# Minibinder variants against a Glutamicibacter effector binding domain

The starting design was a 78-residue minibinder, an N-terminal loop followed by two helices, set against the effector binding domain of a bacterial transcription activator from Glutamicibacter. All structures and binding effects described here were predicted, not measured.

Target sequence: MSAEQFPEPVIEDHPLVHLALIRKTLGFDEIRAFYDASFPQLFAALQDSGRRLVGAPLGITYGTPGRLIDLAVALPLDAPLGSVQPVVGAILPAARTATLVVQGDYEQLAAAHAHLRQWVLEQGLNPAEVAWEQYLTQPEPDADPAQNLTKIGLVLAG

Starting design: MRVRIFNPDPENPEEDLERWTAMMIMAVTAILEFQLELFLEEDEDGDEDERDEVREALEEIKELRKEAKEAMRRFRRQ

Structure prediction before any mutation:
Amino acid sequence: MSAEQFPEPVIEDHPLVHLALIRKTLGFDEIRAFYDASFPQLFAALQDSGRRLVGAPLGITYGTPGRLIDLAVALPLDAPLGSVQPVVGAILPAARTATLVVQGDYEQLAAAHAHLRQWVLEQGLNPAEVAWEQYLTQPEPDADPAQNLTKIGLVLAG
Amino acid sequence: MRVRIFNPDPENPEEDLERWTAMMIMAVTAILEFQLELFLEEDEDGDEDERDEVREALEEIKELRKEAKEAMRRFRRQ
């Protein structure tokens, strides 16, 4: 009997979360440029706003991918942010979400997302078209990938 | 409570932000790889041109992850 690779998923009812958010529909050749621009703009908006982070950064995917993908990068905040383009004040709505925390190299995340989706279906639940990752460890220059912690979420449909 | 994750140096944030960018790319490409592979698996009877575009996207995703991983390694040397 093989050891379990990922922890048992849990279902969470998370409250509404205020976000500083950058969201865009992209082709795959635009991903690097999107992320290159996103974190500096989010950091500047956070500093200018006086808002406080209440959690780690989020990467969000929306919809079913095809030639185009709908992506966001977000910072969770203690209060609403007034929008100053390209950063918008947004929300992550209160939602029932299946989650698990992955320890290890990011190459495991594809399998982790697959496991989470399969688990949701086995529970008789319906995944919505929103998935996210929350990056709980800083990308330090000498970080050991085996120690990365990533919380992943799959929003459930009503 | 104060969050200690994502705290770039306000005087010189650029390297911290570049590391976050590389890390995010390595992670998000894994989600996208999964979603695209699932698309191909579930749409076996679909439009072959669209399926070819998705296969090309998968190759681009893998190359992008490789580049981000290499960039992360180079940050250690500086």
């Amino acid at each position: 009997m093989s050891a379990e690779q990922f922890p048992e998923p849990v279902i969470e009812d998370h409250p509404l979360v205020h976000l500083a958010l950058i969201r865009k529909t992209l082709g795959f050749d635009e991903i690097r440029a999107f992320y290159d621009a996103s974190f500096p703009q989010l950091f500047a908006a956070l500093q200018d706003s006086g808002r406080r982070l209440v959690g780690a950064p989020l990467g969000i995917t929306y919809g079913t991918p095809g030639r185009l993908i709908d992506l966001a990068v977000a910072l969770p905040l203690d209060a609403p942010l007034g929008s100053v383009q390209p950063v918008v004040g947004a929300i992550l709505p209160a939602a029932r979400t299946a989650t698990l925390v992955v320890q290890g190299d990011y190459e495991q995340l594809a399998a982790a997302h697959a496991h989470l989706r399969q688990w949701v279906l086995e529970q008789g639940l319906n995944p919505a078209e929103v998935a996210w990752e929350q990056y709980l460890t800083q990308p330090e220059p000498d970080a050991d990938p085996a120690q990365n912690l990533t919380k992943i979420g799959l929003v459930l449909a009503g | 409570m104060r969050v200690r994750i994502f705290n770039p140096d306000p005087e010189n944030p650029e390297e911290d932000l570049e590391r976050w960018t590389a890390m995010m790319i390595m992670a998000v490409t894994a989600i996208l790889e999964f979603q695209l592979e699932l698309f191909l698996e579930e749409d076996e009877d679909g439009d072959e041109d669209e399926r070819d575009e998705v296969r090309e996207a998968l190759e681009e995703i893998k190359e992008l992850r490789k580049e981000a991983k290499e960039a992360m390694r180079r940050f250690r040397r500086q």

Helix 1 supplied most of the interface, running from target F43 past Y35, Y135 and Y106 to H113 and P65. The binder's loop lay along target L53 to P57, while helix 2 covered target F28 and formed salt bridges with R32, R67 and E107.

Each variant was made from the best design so far and compared with it. Its mutations, always in the binder, were carried forward only if it ranked better.

## 1. F6→M + R19→D + R65→Q

This variant ranked far worse than the starting design. Binder F6 had sat among target F39, F43, L53, P57 and L75, whereas methionine lay against Q138 instead. On helix 1, R19 had hydrogen-bonded to the backbone of target P139 and rested on P139 and P141; the shorter aspartate only grazed P141. R65→Q, on helix 2, removed a marginal contact with target E107. The losses at positions 6 and 19 seemed the likelier causes, but their shares could not be separated.

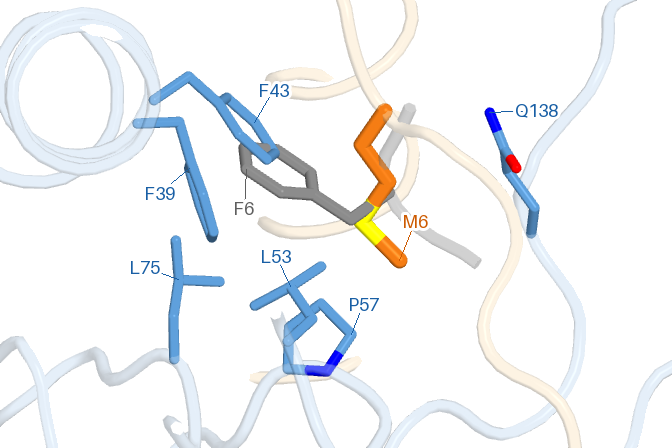
F6→M with target F39, F43, L53, P57, L75 and Q138, showing the old side chain in gray, the new one in orange and the target's residues in blue. These views use one predicted model apiece and draw its polar contacts as dashes; the description keeps to bonds found in a majority of the models.

## 2. F6→L

On its own, F6→L was predicted to weaken binding. Leucine only brushed target F43 and Q138, giving up the hydrophobic cluster that phenylalanine had occupied. Since methionine had also left this site, the size and flat shape of the ring probably mattered beyond hydrophobicity alone.

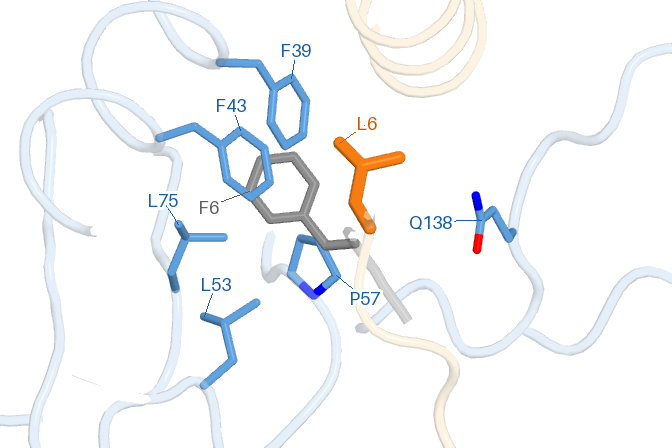
F6→L with target F39, F43, L53, P57, L75 and Q138.

## 3. R19→E + I25→A + L38→K

Together, these helix 1 mutations ranked far worse. Originally, binder R19 had met target P139 and P141, I25 had met target R32 and Y35, and L38 had lain against target R117. The variant could not be placed reliably on the target, so its new contacts were unknown. Reversing the charge at 19, shrinking the side chain at 25 and putting lysine near an arginine were all plausible costs.

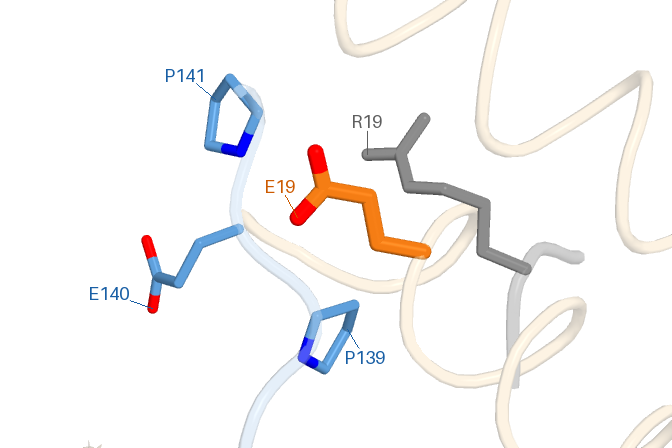
R19→E with target P139, E140 and P141.

## 4. M1→D + P10→Q + I61→Y

The modelled interaction got weaker with this combination. In the binder's loop, neither residue at position 1 held a lasting contact, and glutamine lost P10's light touch on target F43 and Q47. On helix 2, the bulkier Y61 met target I31 in place of F28. The loop also shifted: binder V3 moved from target V54 and G55 to T137 and Q147, and binder F6 lost target F39. That rearrangement may have contributed.

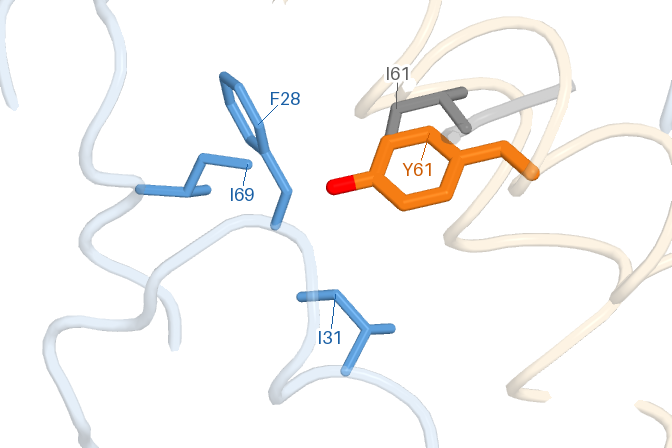
I61→Y with target F28, I31 and I69.

## 5. P10→V

The P10→V variant was predicted to bind more weakly. Proline had only skimmed target F43 and Q47, and valine made no consistent contact. The loop nevertheless shifted as in variant 4, with binder R4 gaining a backbone hydrogen bond to target Q138 while binder F6 lost target F39. Both replacements of P10 came with this shift, suggesting that proline's restricted backbone helped position the loop.

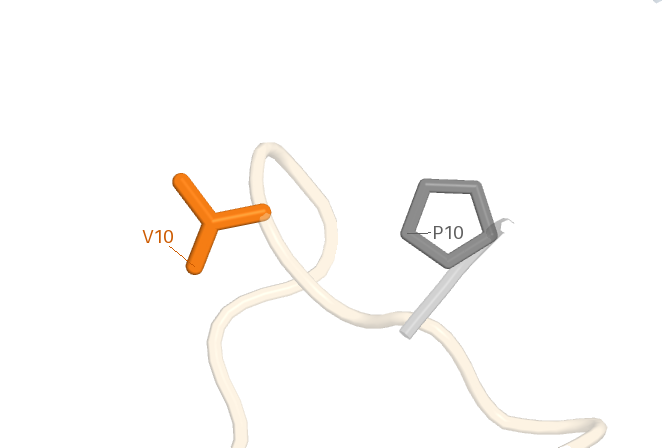
P10→V, with the old binder overlaid on the new pose and no target residue near enough to draw.

## 6. I31→V

Shortening I31 to valine left the ranking about the same. This helix 1 position lost target T61 but still reached H113 and E133, so the missing carbon appeared dispensable. The starting design remained the best so far.

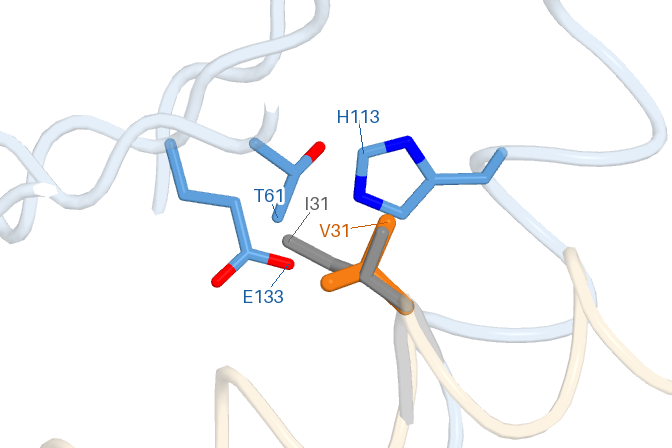
I31→V with target T61, H113 and E133.

## 7. M1→W + W20→G + F39→W

These mutations were predicted to weaken binding. On helix 1, W20 had spanned target F39, P57, Y135, Q138 and P139; glycine retained only a faint contact with F39. The binder's new W1 settled on target L53, G55 and A56, while binder position 39 stayed peripheral, near target P65. Removing the large indole, and placing flexible glycine in a helix, probably outweighed anything gained at the terminus.

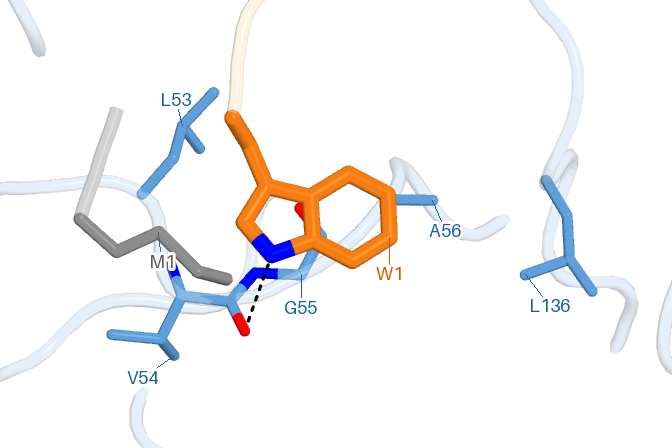
M1→W with target L53, V54, G55, A56 and L136, the old binder overlaid on the new pose.

## 8. L17→F + F34→I + L36→R

Predicted binding was essentially unchanged by this set of helix 1 mutations. Binder F17 kept leucine's partners, target F39, P40 and F43. Binder I34 retained target A114 but lost A110, H113 and R117. Binder R36 still lay on target F28 and P65 and added a hydrogen bond to the G66 backbone, as arginine's long stem and polar tip allow. Gains and losses may have cancelled, or each may have been small.

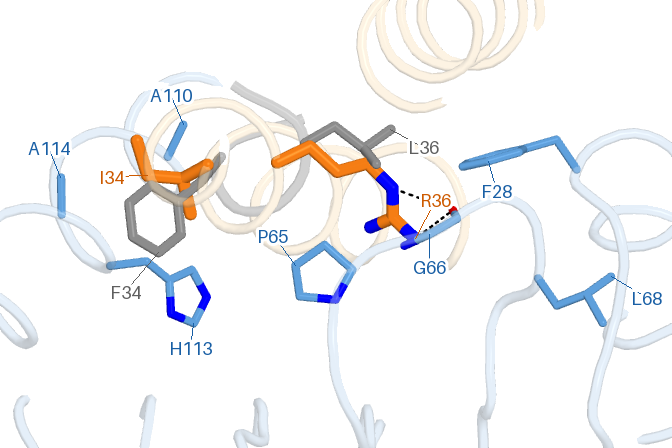
L36→R and F34→I with target F28, P65, G66, L68, A110, H113 and A114.

## 9. R19→Y + I25→M + L32→A

This helix 1 variant was predicted to bind far more weakly. Binder Y19 stayed against target P139 but lost the backbone hydrogen bond and the contact with P141. Binder M25 preserved contacts with target R32 and Y35, while binder A32 met target F28 instead of I69. In the loop, F6 again lost target F39. Every variant replacing R19 had fared much worse, which pointed to that arginine, although it was never changed alone.

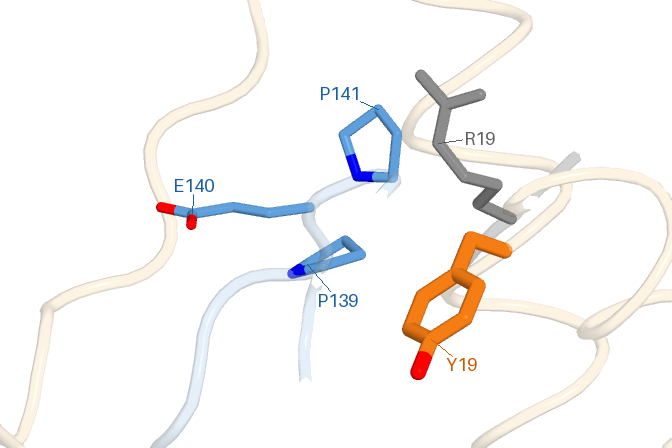
R19→Y with target P139, E140 and P141.

## 10. A57→G

A57→G ranked better and gave a new best design so far. On helix 2, alanine's methyl group had pressed against target F28, which glycine hardly touched. Binder E50 gained contact with target R67, including a hydrogen bond to its backbone, while binder T21 loosened from target Y35 and D36. Glycine usually costs helix stability, but here removing the methyl may have let helix 2 settle more favorably against the target loop carrying R67.

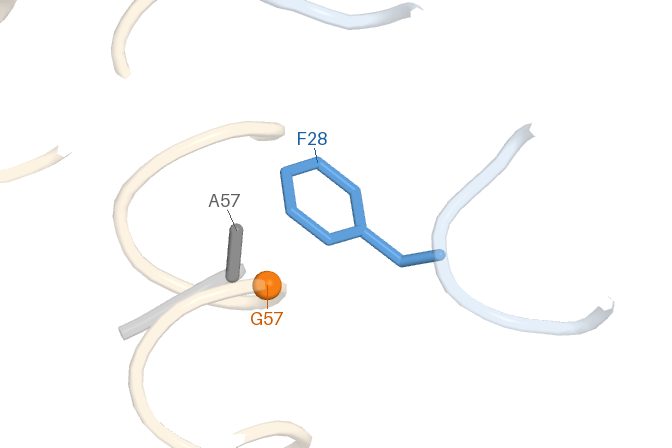
A57→G with target F28.

## 11. I5→F + A30→Q + I31→L

Added to A57→G, these mutations were predicted to strengthen binding, and all were carried forward. In the preceding design, loop residue I5 had rested only on target L53; phenylalanine extended along L53, V54, G55 and A56. On helix 1, Q30 kept alanine's contacts with target L109 and A110, reached Y106 and E107, and hydrogen-bonded to the A110 backbone. Binder L31 added target E133 to T61, H113 and A131. Fuller coverage of the target plausibly explained the gain, though no single mutation could be credited.

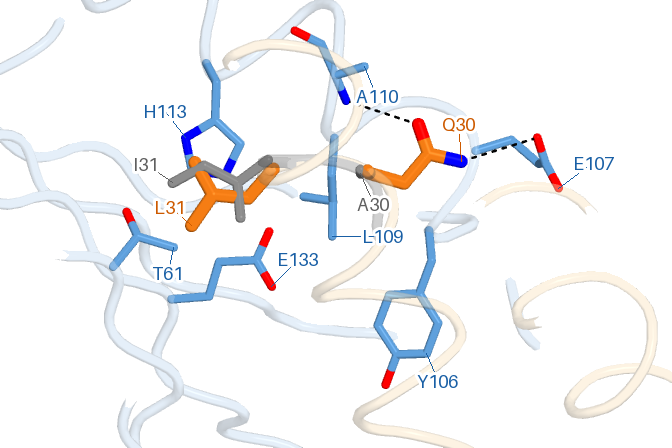
I31→L and A30→Q with target T61, Y106, E107, L109, A110, H113 and E133.

## 12. M26→Q

With M26→Q, the design ranked about level with variant 11, the best so far. Both side chains reached from helix 1 to target Y106. Glutamine is similar in length to methionine but polar, so this contact apparently did not require a fully hydrophobic residue.

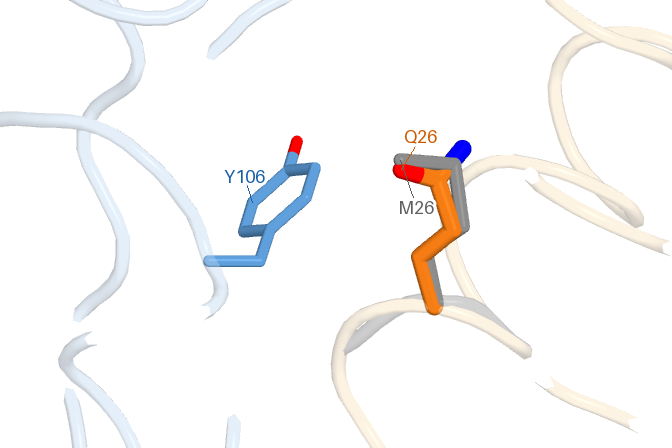
M26→Q with target Y106.

## 13. T21→S

The modelled interaction was about as strong after T21→S. On helix 1, threonine had made only glancing contacts with target Y35, D36, F39 and P40, whereas serine hydrogen-bonded to the side chain and backbone of D36. These bonds brought no clear advantage, perhaps because polar groups give up bonds to water in order to pair.

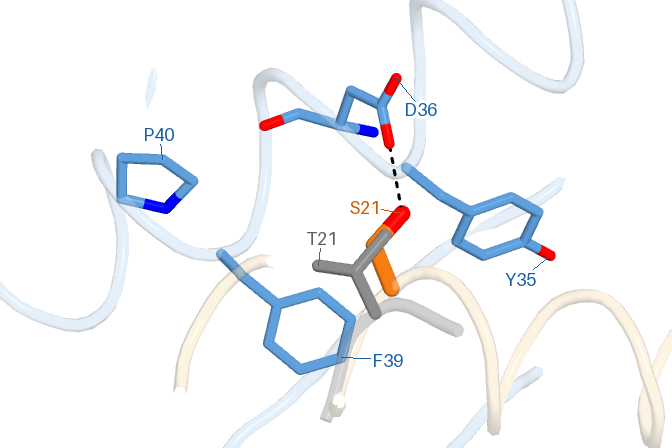
T21→S with target Y35, D36, F39 and P40.

## 14. I25→T

I25→T made little difference to the ranking. Isoleucine on helix 1 had leaned on target Y35, which the smaller, more polar threonine scarcely reached. Binder L32 gained contact with target I31, so the loss may have been either minor or offset.

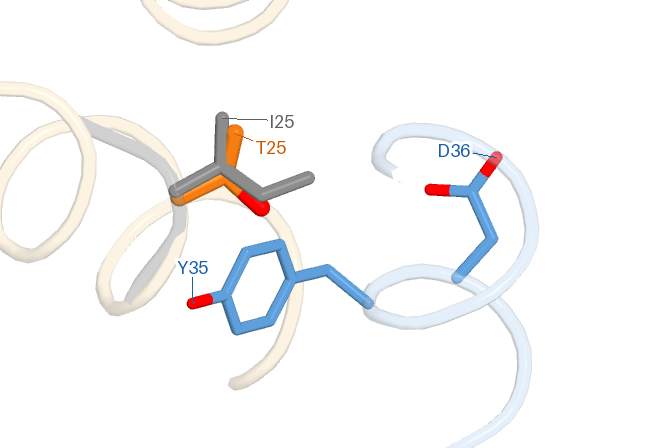
I25→T with target Y35 and D36.

## 15. M23→V

The M23→V variant was predicted to bind about as tightly as the best design so far. Valine kept this helix 1 position against target Y106 and P139 but fell short of Y135, while neighboring binder M24 gained target G59. Methionine's extra reach seemed unnecessary.

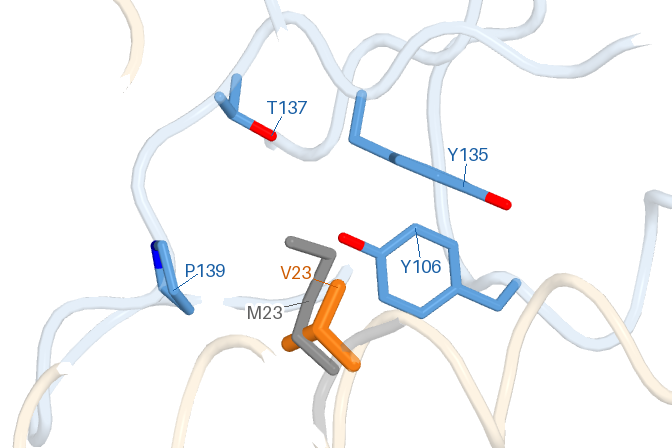
M23→V with target Y106, Y135, T137 and P139.

## 16. Q35→K

No clear change in predicted binding followed Q35→K. Glutamine on helix 1 had hydrogen-bonded to target T61 and touched P65; lysine kept only P65. Binder R4 also lost its backbone hydrogen bond to target Q138, suggesting that neither bond was decisive.

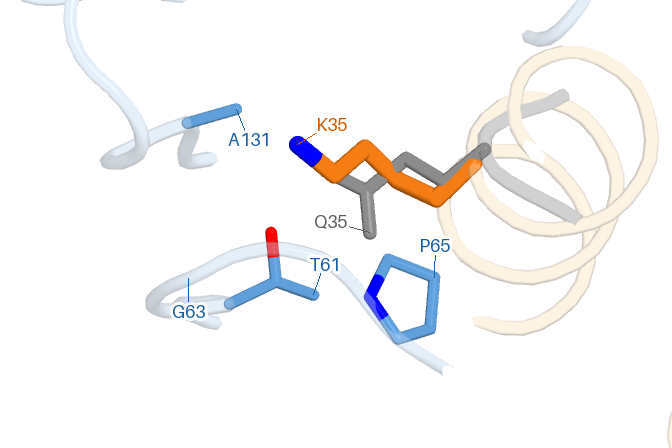
Q35→K with target T61, G63, P65 and A131.

## The final design

Variant 11 was the best overall, carrying I5→F + A30→Q + I31→L + A57→G. It ranked far better than the starting design, and its interface was predicted with confidence.

Final sequence: MRVRFFNPDPENPEEDLERWTAMMIMAVTQLLEFQLELFLEEDEDGDEDERDEVREGLEEIKELRKEAKEAMRRFRRQ

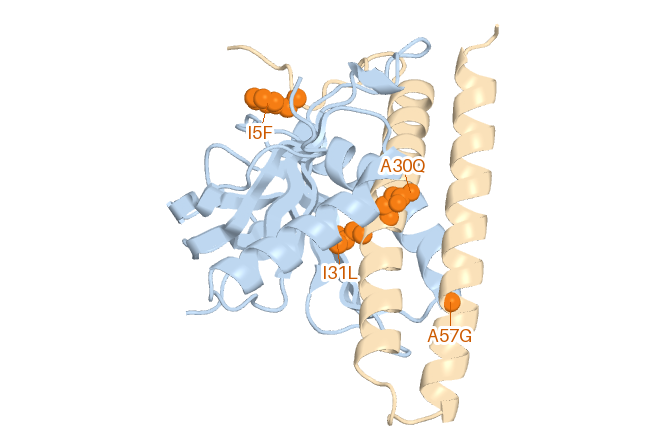
The whole final complex, with the target in pale blue, the binder in pale orange and the side chains that differ from the start as orange spheres.

## What this target wants from a binder

The predictions favored aromatic residues at binder positions 6 and 20, against the hydrophobic surface around target F39 and P57. They also favored proline at 10, probably to shape the loop, and arginine at 19 to reach the backbone of target P139. Single mutations supported F6 and P10, whereas the evidence for R19 and W20 came from combinations.

The predicted gains came from glycine at 57, beside target F28, and jointly from an aromatic ring at 5, a hydrogen-bonding glutamine at 30 and leucine at 31. Binder M24, A27 and V28 against the target's tyrosines, and the salt bridges from helix 2, persisted but were not tested. Positions 21, 23, 25, 26, 31 and 35 each tolerated a smaller or more polar residue, and positions 17, 34 and 36 tolerated a joint change.

The changes to avoid, by these predictions, were replacing F6 with an aliphatic side chain, freeing the backbone at P10 and, less certainly, removing R19 or the bulk of W20.